Researcher: The target is a DUF2441 domain-containing protein from an unclassified Niallia, possibly just one domain of it. The binder is a nanobody, and both chains are numbered sequentially.

Target: MSEEYFHVSRDDLKIGSILEAKYGQIIQDSRYFMFNDLNYSQYLKEMIIEEERVQSFPKIPSRLKCIYVVDSIELAKKYLKEFNKEFIYRVKITDGIIHKVDMKWMDYNRQSLENIREIARRYFSGQTIGQDTFIECLVEGTVVIENKIYI

Starting binder: QVQLQESGGGLVQAGGSLRLSCTASGRGFSEYSMGWFRQAPGKDREFVAAIDGKGTILDNAGSVKGRFTISRDNAKNTVYLQMNSLKPEDTAVYYCAADYLDYRDPSDVDLYWGQGTQVTVSS

Folding the sequences together gives this model.
């Protein structure tokens, strides 16, 4: 039984388009992280997180190379409201690895470098943070926009 | 998609002034942080100034502090760079950039660049 996957977007996307792994490209662009101190700080944290993935979970999709989706319309609607988005799309995933993680682990930014590595290990292992858990899917593969969901 | 178009470049004498404009097409201009970068021949692109969607100046490069001022007009979907006391070393192609990134929301991020406008400062 195939699961349904959804992408939540600020933009009106064309049916049949392929999603790009923009987060990793943008956060690693030197022109971007010099934009302000928060972007630079986030770049450094992501480099530590990726180093830990390579060491501890090398077969799990990288945050810097993957596509991010959710696996339920209910999560998509919650995401849409939380981040003030406009559109929900059903997507098709062809050929790839899908790994479910709790995105709330990434809300902890006031940690020592060793604690960031421990957070990364819990995140990539698929451990949930608990009551405030929000599952996202890391996709190493092709993600195609199938159709718009009207709310 | 956002498309960015710079204008206002040209040739100016040292000590002079120019105002660059960057007009955005597409939705949600006020949600983007806007920035100016520049690239002199043979050098890497460097940061000049940035402003958030609400008009708060985020930063200015030290080399232009006190001389260049970034501003925006959300009703016109336009960001500006006022360049005063221009020097020959300010000669570069100036690029407008639009950034939407919330690290808690990696699934939907944007970074767009204009095609650039040439500024040449003669001595």
């Amino acid at each position: 039984m195939s699961e349904e996957y959804f992408h939540v977007s600020r933009d009106d996307l064309k049916i049949g388009s392929i999603l790009e792994a923009k987060y990793g490209q943008i956060i690693q662009d030197s022109r971007y992280f010099m934009f302000n101190d928060l972007n630079y700080s986030q770049y450094l944290k992501e480099m530590i997180i990726e180093e830990e993935r390579v060491q501890s979970f090398p077969k799990i999709p990288s945050r810097l190379k993957c596509i991010y989706v959710v696996d339920s319309i209910e999560l998509a609607k919650k995401y849409l409201k939380e981040f003030n988005k406009e559109f929900i799309y059903r997507v098709k995933i062809t050929d790839g690895i899908i790994h479910k993680v709790d995105m709330k682990w990434m809300d902890y930014n006031r940690q020592s470098l060793e604690n960031i590595r421990e957070i990364a290990r819990r995140y990539f292992s698929g451990q949930t943070i608990g009551q405030d858990t929000f599952i996202e899917c890391l996709v190493e593969g092709t993600v195609v926009i199938e159709n718009k969901i009207y709310i | 998609q956002v498309q960015l178009q710079e204008s206002g470049g040209g040739l100016v004498q040292a000590g002079g002034s120019l105002r660059l404009s960057c007009t955005a097409s597409g939705r949600g201009f006020s949600e983007y942080s806007m920035g100016w970068f520049r690239q002199a021949p043979g050098k890497d692109r460097e940061f000049v100034a940035a402003i958030d969607g609400k008009g708060t100046i985020l930063d200015n490069a030290g080399s232009v502090k006190g001389r260049f001022t970034i501003s925006r007009d959300n009703a016109k979907n336009t960001v500006y760079l006022q360049m005063n006391s221009l020097k020959p070393e300010d000669t570069a192609v100036y690029y407008c950039a639009a950034d939407y990134l919330d690290y808690r929301d990696p699934s939907d991020v944007d970074l767009y660049w204009g095609q650039g406008t040439q500024v040449t400062v003669s001595s």

What is the site like?

Modeller: It spans helices, strands and loops, with aromatic target residues such as Y23, F35 and Y79 and charged ones such as R10, D11 and K85. All structures and binding outcomes here are computed, not measured.

Researcher: The starting binder is our reference. In CDR3, S107 hydrogen-bonds to target Y79, D108 pairs with target K85, and D110 with target R10 and K22. Which is predicted to bind more tightly, the reference or a design with S107I, D108T and D110H?

Modeller: The reference. The variant has no reliable pose, so its contacts are unknown. Losing both acids may hurt, but no mutation is isolated.

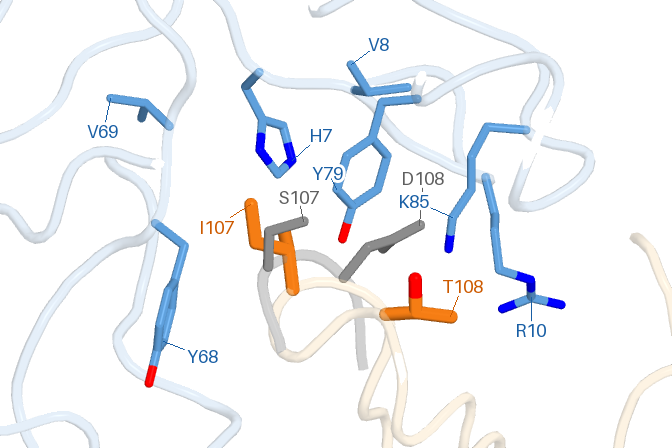
D108T and S107I, laid onto the earlier pose near target R10, Y79 and K85, with old side chains gray, new ones orange and target residues blue. These views use one predicted model apiece and draw its polar contacts as dashes; a bond that most other predictions lack is treated as absent in the text.

Researcher: L111 in CDR3 rests against target I26. Does L111Y make the modelled association less stable?

Modeller: No, stability is about the same. Tyrosine keeps that contact, reaches target R31 and hydrogen-bonds to target D29, without evident benefit. We keep leucine.

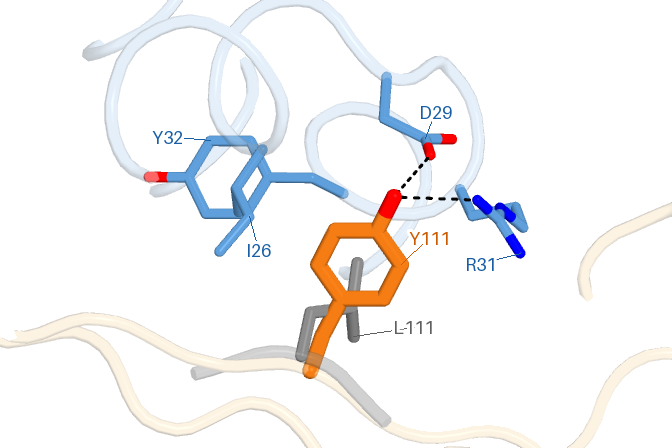
L111Y with target I26, D29 and R31.

Researcher: E31 in CDR1 only grazes target R10 and N84. Is E31T a predicted gain of binding?

Modeller: No, it is neutral. Threonine makes no lasting contact, and the glutamate probably contributes little. The reference stands.

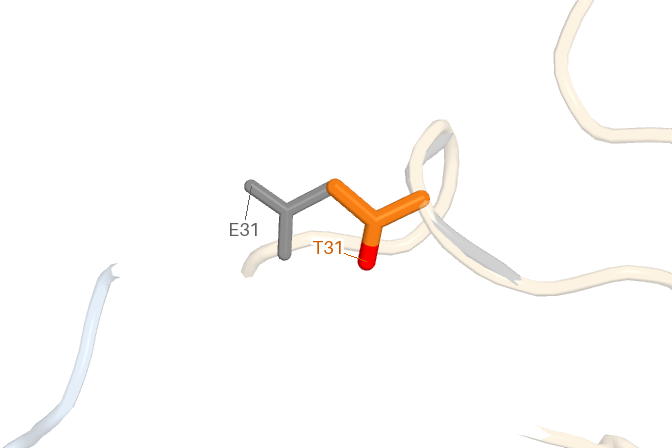
E31T, with the old binder laid onto the new pose and no target residue close enough to draw.

Researcher: D99 in CDR3 lies against target Y32 and F35. Does D99L reduce the predicted hold?

Modeller: No, the hold becomes firmer, and this is the new reference. Leucine sits against target F35, probably sparing the cost of burying a charge beside aromatic rings.

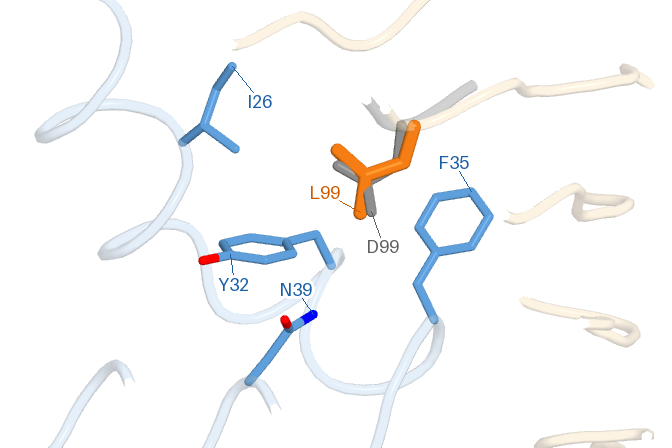
D99L with target I26, Y32 and F35.

Researcher: In CDR3, R104 leans on target F83, and V109 on target Y23 and I26. Is a design with R104K and V109I expected to at least match the reference?

Modeller: No, it falls short. Isoleucine adds a contact with target Y32, but lysine almost loses target F83, perhaps for lack of arginine's flat guanidinium group. Either mutation could be responsible.

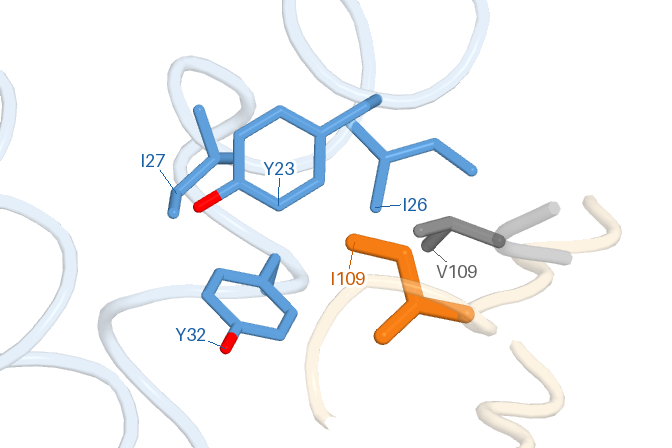
V109I with target Y23, I26 and Y32.

Researcher: In CDR3, Y100 lies against target R10, and L111 now meets target F35. How does Y100F with L111I compare in predicted binding?

Modeller: It binds more tightly and becomes the reference. Phenylalanine keeps target R10, while isoleucine settles against target I26 and Y32. Its branched shape may fit better, though the credit is shared.

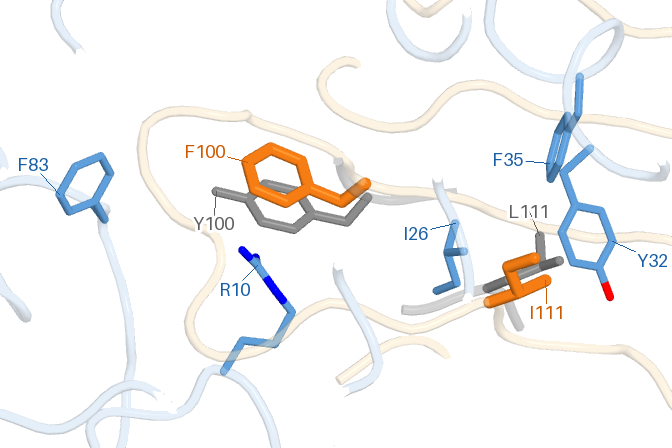
L111I and Y100F with target R10, I26 and Y32.

Researcher: S107 touches target Y68 and hydrogen-bonds to target Y79 and K85. Does S107L destabilize the modelled complex?

Modeller: Yes, so we drop it. Leucine contacts target Y68, V69 and Y79 but cannot make those hydrogen bonds, and its bulk probably crowds the spot.

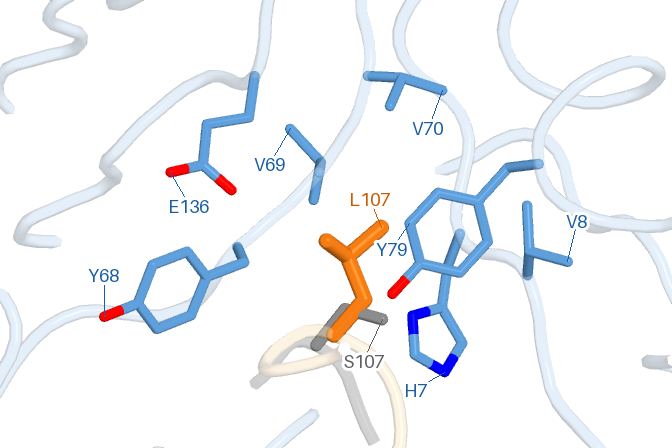
S107L with target Y68, V69 and Y79.

Researcher: G28 in CDR1 has no regular partner, D59 in CDR2 touches target M34, and S107 has those same contacts. Should G28N, D59G and S107G together count as a predicted gain?

Modeller: Yes, and all three carry forward. N28 brushes target N84, G59 target M34, and G107 target H7 and Y68. These faint contacts don't explain the gain, though it suggests serine's hydrogen bonds are dispensable.

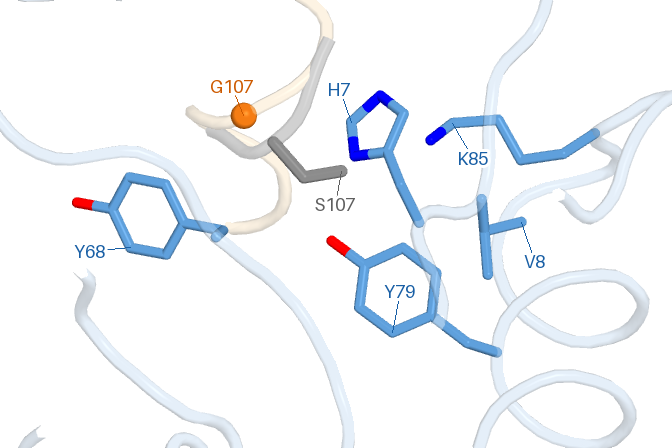
S107G with target H7, Y68 and Y79.

Researcher: R27 in CDR1 forms a salt bridge with target E86, and D110 with target K22. L58 in CDR2 touches target D37. Do R27L, L58R and D110Y weaken the predicted hold?

Modeller: Yes, greatly. R58 pairs with target D37, but L27 loses contact and Y110 merely rests on target D11. The new salt bridge may not repay those lost. The reference stays.

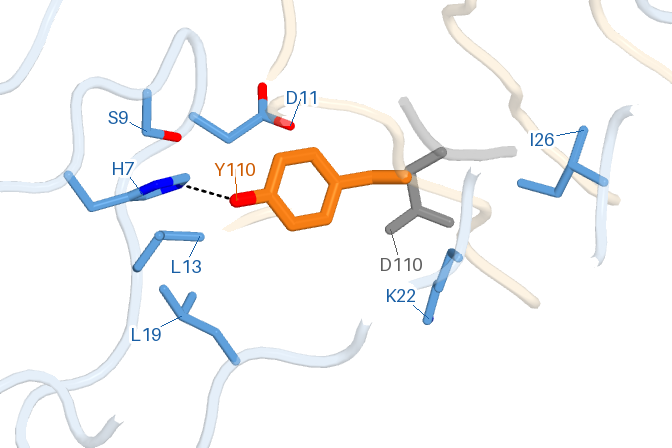
D110Y with target S9, D11 and K22.

Researcher: D52 in CDR2 sits near target D37. F100 touches target R10, and Y103 in CDR3 touches target Y23, L38 and Q42, with a backbone hydrogen bond to target R63. Do D52N, F100Y and Y103A together meet the reference's predicted binding?

Modeller: Yes, and they surpass it, becoming the reference. N52 replaces charge repulsion with a hydrogen bond to target D37, a plausible but unisolated cause. Y100 still touches target R10, and A103 keeps just the backbone bond.

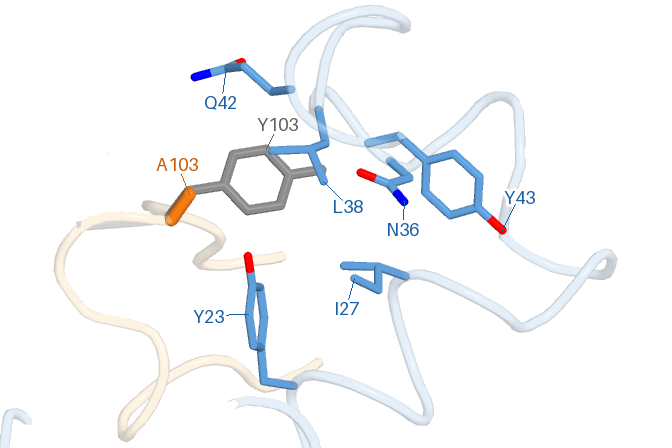
Y103A with target Y23, L38 and Q42.

Researcher: Binder Y32, in CDR1, hydrogen-bonds to target R10. Which is predicted to bind more tightly, Y32E or the reference?

Modeller: The reference. Glutamate forms a salt bridge with target R10, but binder R27 and N28 lose their bonds to target E86 and N84. The loop's rearrangement may outweigh the new pairing.

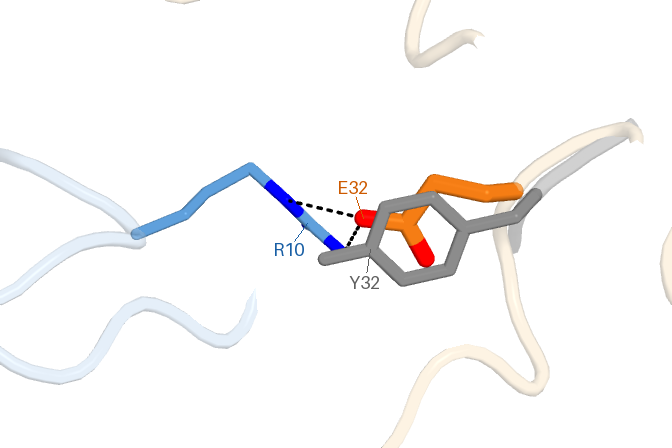
Y32E with target R10.

Researcher: N28 now hydrogen-bonds to target N84. Does N28T make the modelled association less stable?

Modeller: No, it is about as stable. Threonine loses the contact, but binder R27 bonds to target N84's backbone, possibly compensating. We keep asparagine.

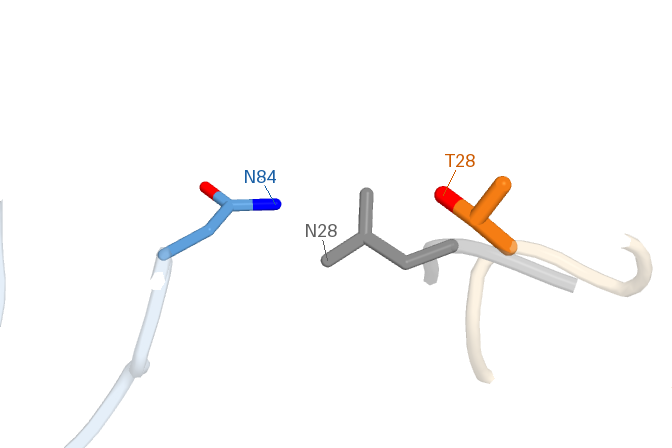
N28T with target N84.

Researcher: L99 contacts target I26, F35 and N36, and I111 contacts target I26, Y32 and F35. Is L99M with I111W a predicted gain?

Modeller: No, it is a large loss, and we drop it. Methionine loses target N36, while tryptophan keeps isoleucine's partners. Those contacts explain little, though the pair may overfill their shared patch.

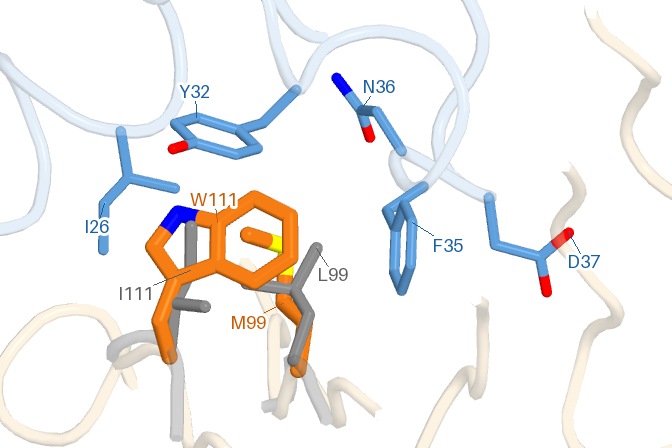
I111W and L99M with target I26, Y32 and F35.

Researcher: G35 in CDR1 skims target F35, and N52 hydrogen-bonds to target D37. Do G35E and N52K reduce the predicted hold?

Modeller: Yes, so the reference stands. E35 only grazes target Y32, and K52 leaves target D37 to brush target L38. Binder S33, F37 and A50 all lose target F35, suggesting that glutamate displaces the ring, though either mutation may contribute.

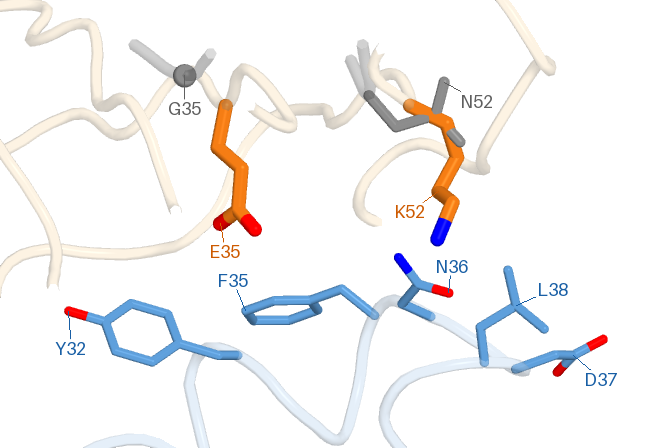
N52K and G35E with target Y32, F35 and D37.

Researcher: Binder Y32 bonds to target R10, G59 skims target M34, and P106 in CDR3 nestles against target Y23 and Y68. Is a design with Y32A, G59F and P106I expected to match the reference?

Modeller: No, it falls far short, with no trustworthy pose. Losing proline might loosen CDR3, but the cause remains uncertain.

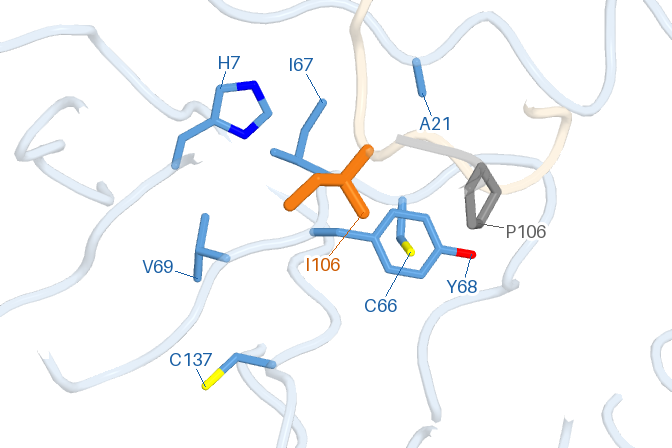
P106I, laid onto the earlier pose near target H7, Y68 and V69.

Researcher: D105 in CDR3 touches target F83, hydrogen-bonds to target Y79 and forms a salt bridge with target K85. Which has the tighter predicted binding, D105M or the reference?

Modeller: The reference, by far. Methionine touches the same residues but makes neither polar bond, and A103 loses its bond to target R63. The carboxylate likely anchors the loop.

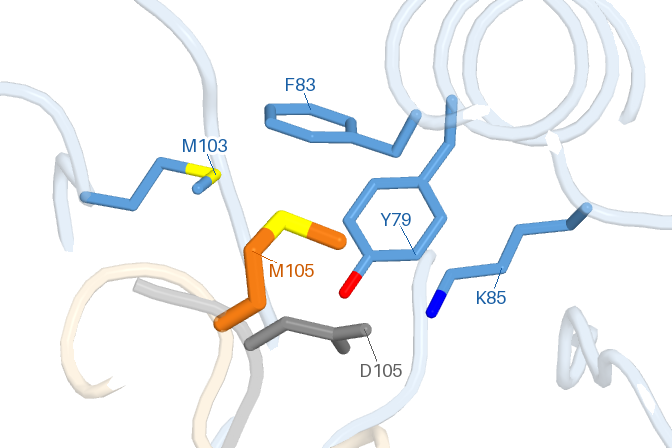
D105M with target Y79, F83 and K85.

Researcher: Back at G35, which lightly touches target F35, does G35K destabilize the modelled complex?

Modeller: Yes, and we keep glycine. Lysine pairs with target D37 and bonds to target Y32's backbone, but binder S33, F37 and F47 lose target F35. Long side chains of either charge seem to take space the ring needs.

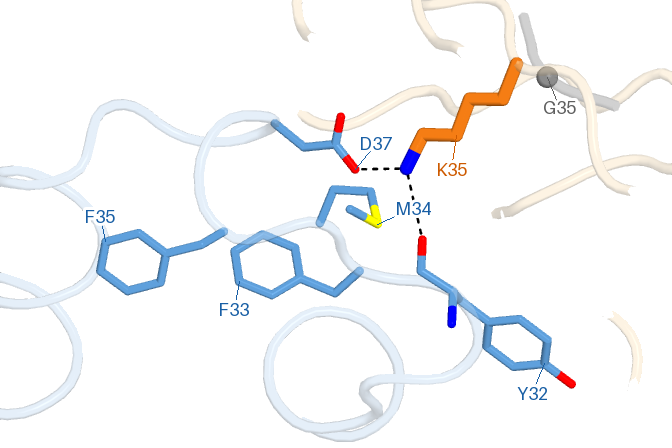
G35K with target Y32, F35 and D37.

Researcher: Which design is best overall?

Modeller: The one carrying G28N, D52N, D59G, D99L, Y103A, S107G and L111I. It has a confidently modelled interface and is predicted to bind far better than the start.

Final binder: QVQLQESGGGLVQAGGSLRLSCTASGRNFSEYSMGWFRQAPGKDREFVAAINGKGTILGNAGSVKGRFTISRDNAKNTVYLQMNSLKPEDTAVYYCAALYLDARDPGDVDIYWGQGTQVTVSS

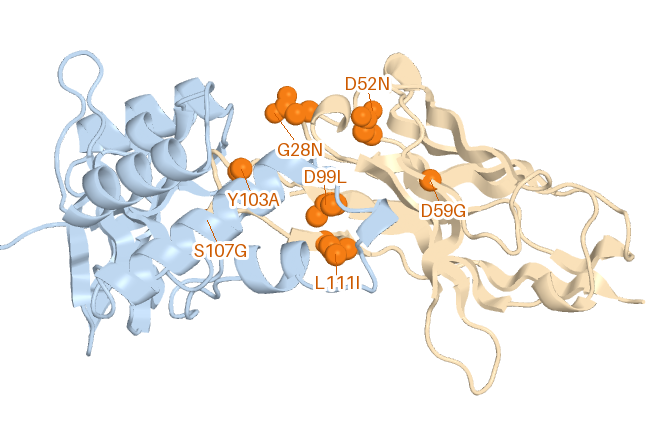
The final complex, with the target pale blue, the binder pale orange and side chains that differ from the start as orange spheres.

Researcher: What does this target want from a binder?

Modeller: The predictions favor a nonpolar surface over target I26, Y32 and F35, made of medium-sized L99 and I111 and framework F37 and F47, with G35 leaving room. They favor aspartate at binder 105 for target Y79 and K85, and tyrosine at binder 32 for target R10.

Support from combined mutations is less certain. It favors a small residue at binder 107, neutral N52 facing target D37, and keeping R27, R104, P106, D108 and D110. Binder positions 28 and 31 look tolerant. Avoid charge at 99, bulk at 35 or 107, and new salt bridges that come at the expense of established contacts.